How can an antibody grip a surface that mixes exposed rings, charges and bare backbone? This site on a bacterial cold-shock protein presents the aromatic Tyr15, Phe28, His30 and Phe31 alongside a polar loop running from Glu36 to Pro42.

Every structure and binding change below is computed rather than measured. Binder residues are prefixed VH or VL, and all others are the target's; numbering runs sequentially along each chain, not by an antibody scheme. Each design is compared with the parent sequence, the best so far.

Target: MPTGTVKWFDHAKGYGFIHPDDGSADLFAHFSSIVETTDARPLARDDHVQYEVGPGKKGPQANTISVIG

Starting antibody Fv: VH: EVQLVESGGGLVQPGGSLRLSCAASGFTVRYNYMHWVRQAPGKGLEWVGWINANGGGMDYADSVKGRFTISADTSKNTAYLQMNSLRAEDTAVYYCARGYKRYFYWGQGTLVTVSS VL: DIQMTQSPSSLSASVGDRVTITCRASQDIEDFLAWYQQKPGKAPKLLIYSASILKSGVPSRFSGSGSGTDFTLTISSLQPEDFATYYCQQLFELRTTFGQGTKVEIK

Predicted complex (target, then binder):
Amino acid sequence: MPTGTVKWFDHAKGYGFIHPDDGSADLFAHFSSIVETTDARPLARDDHVQYEVGPGKKGPQANTISVIG
Amino acid sequence: EVQLVESGGGLVQPGGSLRLSCAASGFTVRYNYMHWVRQAPGKGLEWVGWINANGGGMDYADSVKGRFTISADTSKNTAYLQMNSLRAEDTAVYYCARGYKRYFYWGQGTLVTVSS
Amino acid sequence: DIQMTQSPSSLSASVGDRVTITCRASQDIEDFLAWYQQKPGKAPKLLIYSASILKSGVPSRFSGSGSGTDFTLTISSLQPEDFATYYCQQLFELRTTFGQGTKVEIK
């Protein structure tokens, strides 16, 4: 499972970017792709996250995003 | 099943106040973006604002900013819309909605009429 | 705010007609677009999400297309129950916005 760190997340707009741990290009992260759980919260800068990489209009984006630490 | 039930609508004079409630079931209000959307008679849908009670903040349409306040009571699984300094143009059916992935789940709405 | 401009504002059509409704966003919203049907006195009912994905239980005569700024809802063969008002919604930003609506009336 790919992992990375949230670069920034704009709470007003509901999107941001993730720095992949493997050094690949930053991934778009949209609020609709965050996994809903009883402990779920909006992403914040420096959150460590796990995700799947999926297709996007301007290249790969992060899907099924969950905070891991 | 997801259900949202709005209440508290009614007739109010200009300059008055009213609080709407949105009782939710089938999901947890705390962990979801809760929206209010209104529709004036014969008009289209107008987004009013949202809240995320788990640290996500809130936001409002410019037309209501400073007059309306969205809040949530997570222990009652209920969102609220406090409307102050009401104007005739605030007359509308007010919908509560759950923002879910790529679309909204909607309540059935409650009518607010602002008239002398 | 992202502005959604819907056209036409109204149209008259007969049962069996092909109906096309368009929605234009003021900026690129990728595929974060939903289409709703609304009948008088009722809440909006979801038809299409992610620009082109048909909601479960919605008849296959409804379809959506487009990405970026230009989107289309098509009803391939209009049925009596399809006379309603249709709205597009952008969900690219949390400050969601709607088109002004398209009223589809019987001719």

Do VH Y100R, VH K101H and VL F32S together make the binder stick better?

Result: No, predicted binding is far worse, with no reliable pose. The two CDR-H3 residues only graze the target, whereas VL Phe32 lies against Phe28 and His30. Losing that ring is a plausible cause, though no substitution is isolated.

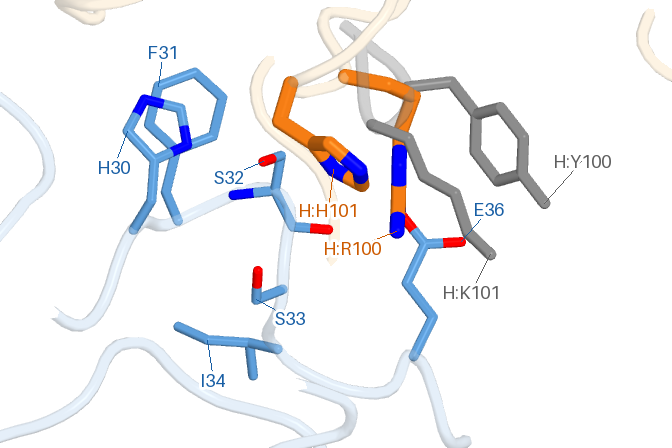
VH Y100R and K101H, laid onto the parent's pose near Phe31, Ser32 and Glu36, with old side chains gray, new ones orange and target residues blue. These views use one predicted model apiece and draw its polar contacts as dashes; the description keeps to bonds found in a majority of the models.

Would the VL L94G and R95G design bind less well than the parent sequence?

Result: Yes, far less well in the model, which cannot place it confidently. In the parent, VL Leu94 makes a backbone hydrogen bond with Lys13 and nestles against Lys13, Gly14 and Phe31; VL Arg95 just brushes Ala12. Two glycines remove packing and may loosen CDR-L3.

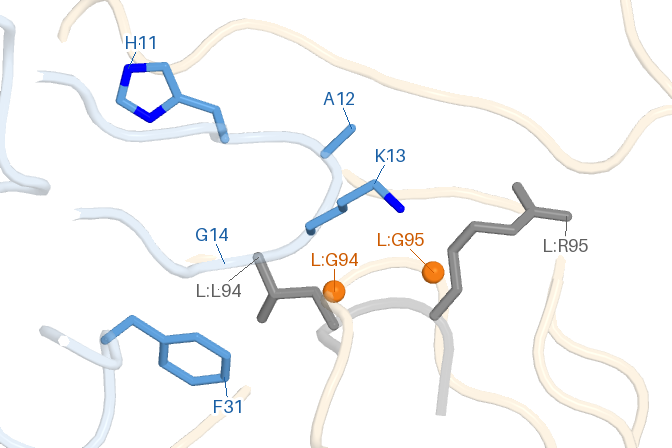
VL L94G and R95G beside Ala12, Lys13, Gly14 and Phe31.

Does VH G55A gain or lose affinity?

Result: It loses predicted affinity. This CDR-H2 glycine skims His11, while alanine meets Pro42, and VL Glu93 gains a salt bridge to Lys13. These contacts do not explain the loss; perhaps the loop needs glycine's backbone freedom.

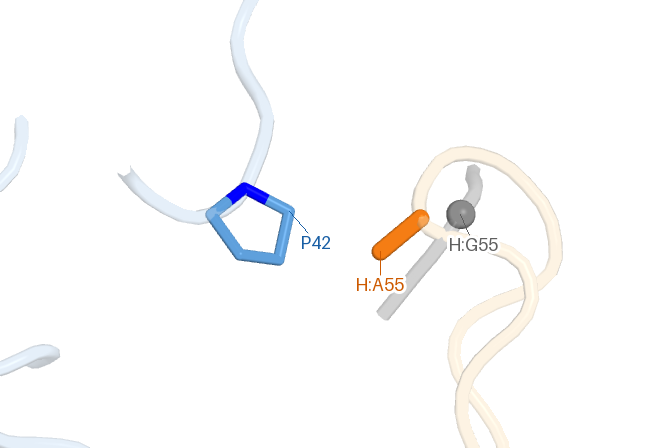
VH G55A next to Pro42.

Would VH N52H make the binder better?

Result: Probably, yes: the predicted gain is large, and this becomes the parent sequence. Both side chains rest on Pro42, but a flat imidazole may suit the proline ring better and reseat the nearby loops. VH Tyr31 now reaches Ala40, VH Tyr33 meets Phe31, and VH Asn54 hydrogen-bonds to the Asp39 backbone, although VH Arg102 loses its bond to Ser32.

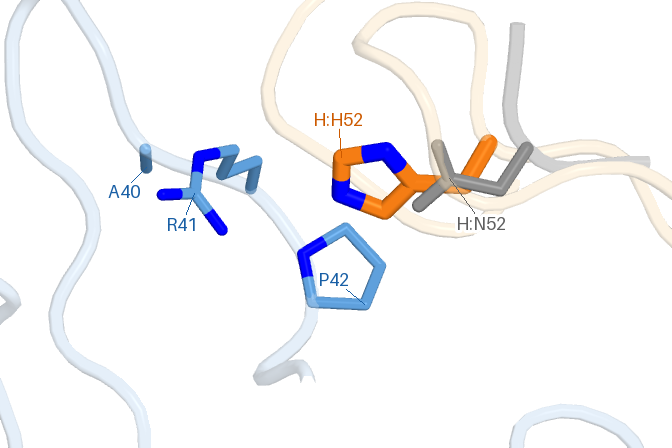
VH N52H beside Ala40, Arg41 and Pro42.

Do VL D28P and F92P tighten the binder's hold?

Result: No, modelled binding is far worse, and no dependable pose emerges. VL Asp28 hardly reaches Lys58, but VL Phe92 covers Tyr15 and Phe28 and bonds to His30 through its backbone. Proline lacks that aromatic face, and either substitution could distort its loop.

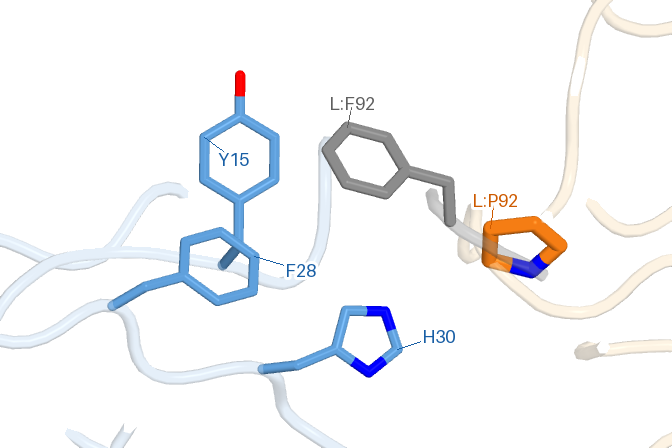
VL F92P facing Tyr15, Phe28 and His30.

Would VH Y31W bind less well than the parent sequence?

Result: Yes, it is predicted to. The CDR-H1 tyrosine lies along Thr37 to Ala40, hydrogen-bonding to the Thr38 backbone. Tryptophan keeps the bond but loses Thr37, so the larger ring may fit this polar loop less comfortably.

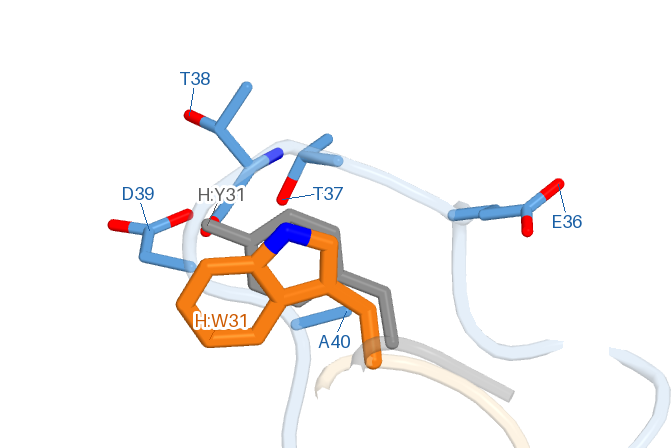
VH Y31W along the loop from Glu36 to Ala40.

Is affinity gained or lost with VH Y31T, VH H52L and VL L91P?

Result: Much is lost, by the prediction. VH Thr31 keeps only its packing on Thr38, VH Leu52 replaces the ring against Pro42, and VL Pro91 loses the backbone bond to His30. Each could contribute, and new hydrogen bonds to Thr38 and Tyr15 elsewhere do not compensate.

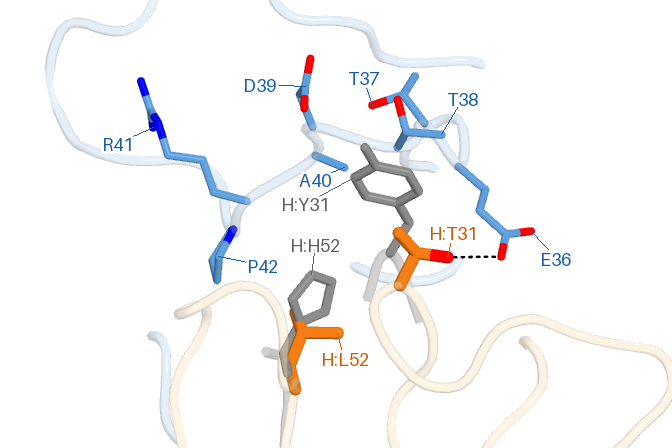
VH Y31T and H52L along the loop from Glu36 to Pro42.

Would VH G55P with VL L94I improve the binder?

Result: Probably not; it looks far worse in the model. VL Ile94 preserves leucine's contacts, and VH Pro55 presses on His11 and Pro42, but CDR-H1 loses hydrogen bonds to Thr38 and Glu36 and its contact with Phe31. As with alanine, replacing VH Gly55 may strain the loop, though isoleucine could share the blame.

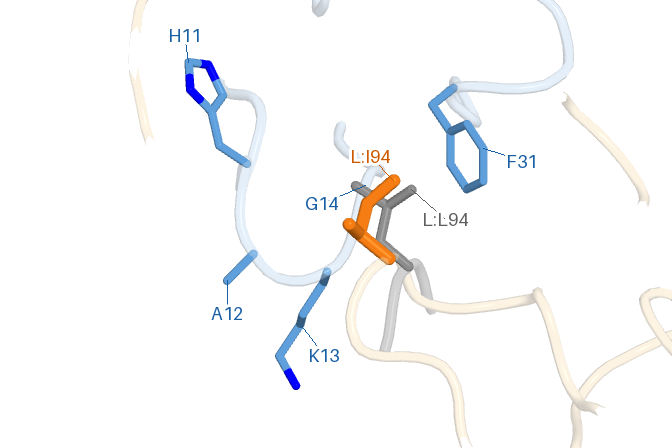
VL L94I beside Lys13, Gly14 and Phe31.

Does VL F92V help the binder stick?

Result: No, it makes predicted binding far worse. Valine retains the backbone bond to His30 but no longer covers Tyr15 and Phe28, and VH Asn54 loses its bond to Asp39. This single substitution suggests that the aromatic packing itself matters.

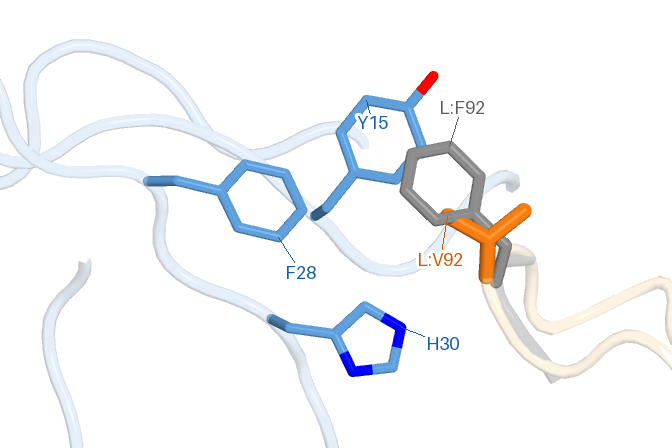
VL F92V opposite Tyr15, Phe28 and His30.

Would VH G57L with VL F32Y bind less well than the parent sequence?

Result: No, it is expected to bind better and becomes the new parent. VH Leu57 reaches His11 and Pro42, where glycine had no lasting contact. VL Tyr32 keeps His30 but gives up Phe28. VH Tyr33 adds Pro42 and VH His52 adds Arg41, while VH Tyr31 loses its bond to Thr38. Fuller burial of Pro42 may explain the gain, but neither substitution is tested alone.

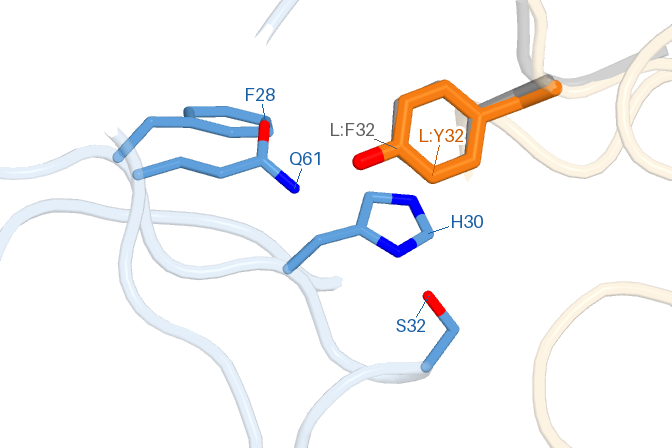
VL F32Y near Phe28, His30, Ser32 and Gln61.

Does VH Y31S raise or lower affinity?

Result: Neither; computed affinity is about unchanged, and the parent stays. Serine gives up packing on Asp39 but hydrogen-bonds to the Thr37 backbone, while VH Arg30 gains a bond to Thr38 and a salt bridge to Asp39. Polar contacts appear to offset the missing ring.

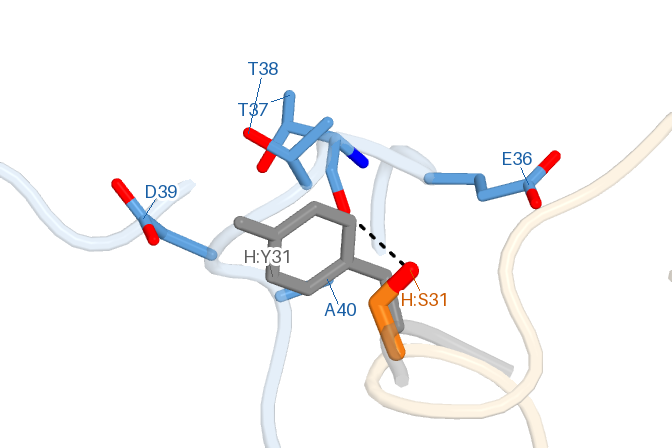
VH Y31S beside Thr37, Thr38, Asp39 and Ala40.

Would VH R30S, Y31S and N32S make a better binder?

Result: Probably, yes; predicted binding improves, and all three carry forward. VH Ser31 bonds to the Thr37 backbone, and VH Ser32 hydrogen-bonds to Glu36, which asparagine merely leaned on. VH Ser30 grazes the loop, which arginine did not steadily touch, and VH Asn54 shifts a bond from Asp39 to Thr38. Since Y31S alone is neutral, the gain seems to need one or both of its neighbours.

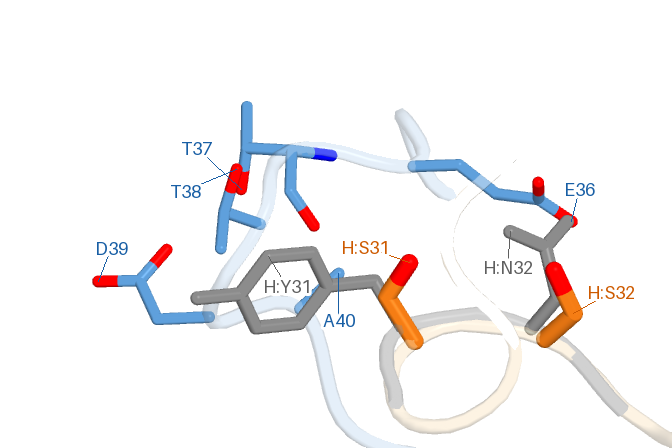
VH Y31S and N32S against the loop from Glu36 to Ala40.

Does VL L91S strengthen binding?

Result: No, modelled binding stays roughly where it was, so leucine is kept. Both residues bond to His30 through the backbone, which probably explains why serine serves as well.

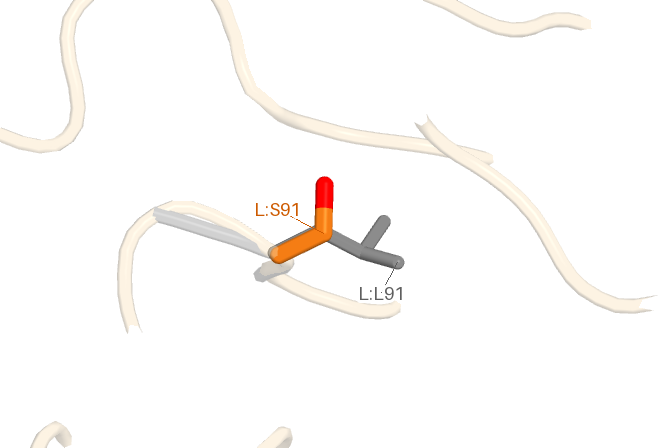
VL L91S, with no target residue close enough to be drawn.

Would VH Y100L with VL F92P bind less well than the parent sequence?

Result: Yes, far less well by prediction. VL Pro92 keeps its backbone bond to His30 but leaves Tyr15 and Phe28 uncovered. VL Tyr32 and VL Leu91 lose His30, VH Ser32 loses its bond to Glu36, and VH Leu100 gives up tyrosine's faint contact there. Given the valine result, the missing VL ring is the likelier cause.

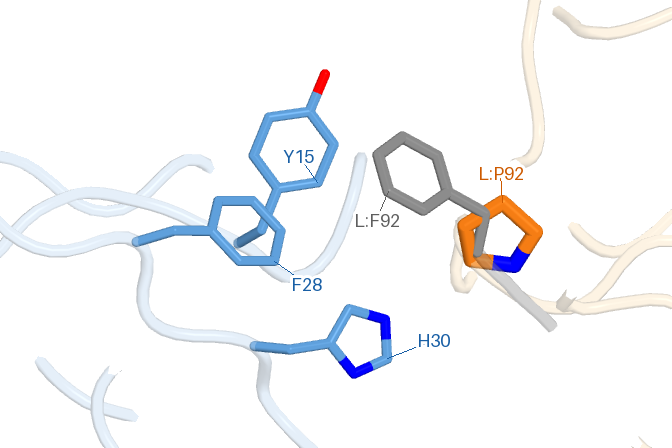
VL F92P near Tyr15, Phe28 and His30.

Do VH Y100F, VL D28E and VL D31L gain or lose affinity?

Result: Neither; predicted affinity holds about level, and none is kept. VH Phe100 brushes Glu36 as tyrosine did, and VL position 31 still makes no steady contact. The longer VL Glu28 forms a salt bridge with Lys57, but such a pair at the rim may be worth little in water.

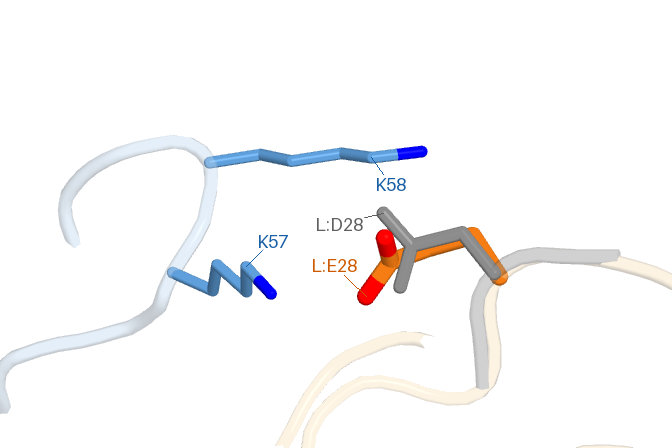
VL D28E near Lys57 and Lys58.

Would VL D28F make the binder better?

Result: Probably not; it looks unchanged in the model, and the parent stays. Phenylalanine lies against Lys58, which aspartate scarcely reached. A flexible lysine probably offers little to grip.

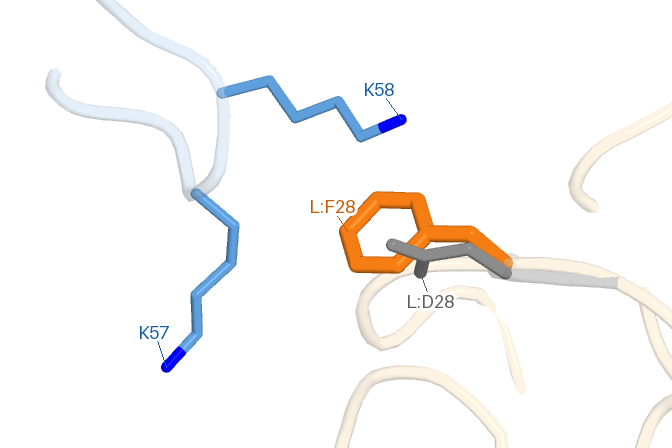
VL D28F beside Lys57 and Lys58.

Do VH Y33F and N54T make the binder stick better?

Result: No, predicted binding is worse. VH Phe33 keeps tyrosine's packing on Phe31 and Pro42. VH Thr54 touches only Ala40, losing asparagine's hydrogen bonds to the Thr38 and Ala40 backbone and its contact with Arg41. The lost amide is the likelier cause, though the tyrosine hydroxyl may also count.

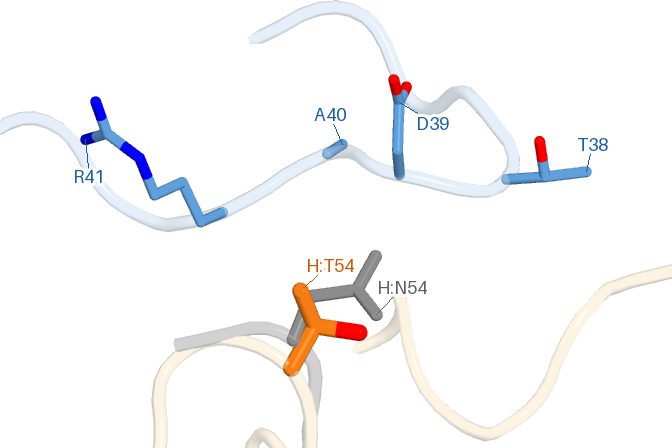
VH N54T beside Thr38, Asp39, Ala40 and Arg41.

The best design carries VH R30S, Y31S, N32S, N52H and G57L with VL F32Y. It is predicted to bind far better than the start, with a confidently modelled interface.

Final sequence: VH: EVQLVESGGGLVQPGGSLRLSCAASGFTVSSSYMHWVRQAPGKGLEWVGWIHANGGLMDYADSVKGRFTISADTSKNTAYLQMNSLRAEDTAVYYCARGYKRYFYWGQGTLVTVSS VL: DIQMTQSPSSLSASVGDRVTITCRASQDIEDYLAWYQQKPGKAPKLLIYSASILKSGVPSRFSGSGSGTDFTLTISSLQPEDFATYYCQQLFELRTTFGQGTKVEIK

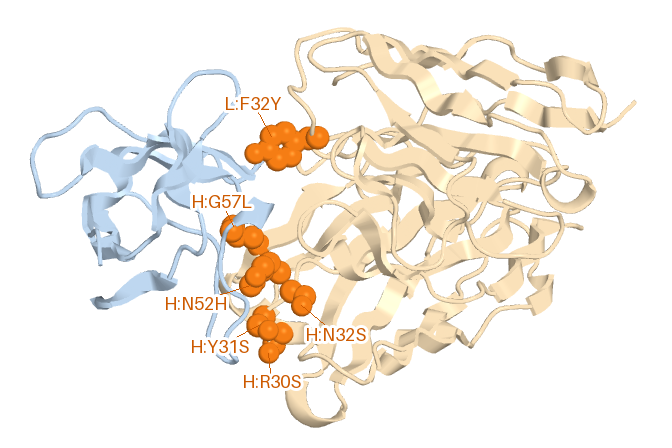
The final complex, with the target pale blue, the binder pale orange and the side chains that differ from the start as orange spheres.

What does this target want? On its aromatic face, the predictions favor a ring at VL 92 over Tyr15 and Phe28, another at VL 32 against His30, and VL Leu94 beside Lys13, Gly14 and Phe31. VL 91 works through its backbone and accepts leucine or serine.

Around Pro42 they favor VH His52, with VH Tyr33 and VH Leu57 adding cover. Along the polar loop they favor small hydrogen-bonding side chains, namely serines at VH 31 and 32 and asparagine at VH 54, with VH Arg98 pairing with Glu36.

They disfavor removing the VL Phe92 ring, replacing VH Gly55 or putting tryptophan at VH 31, and every design that adds proline or glycine to CDR-L3 fares far worse. Extra contacts with Lys57 and Lys58 bring no clear predicted gain.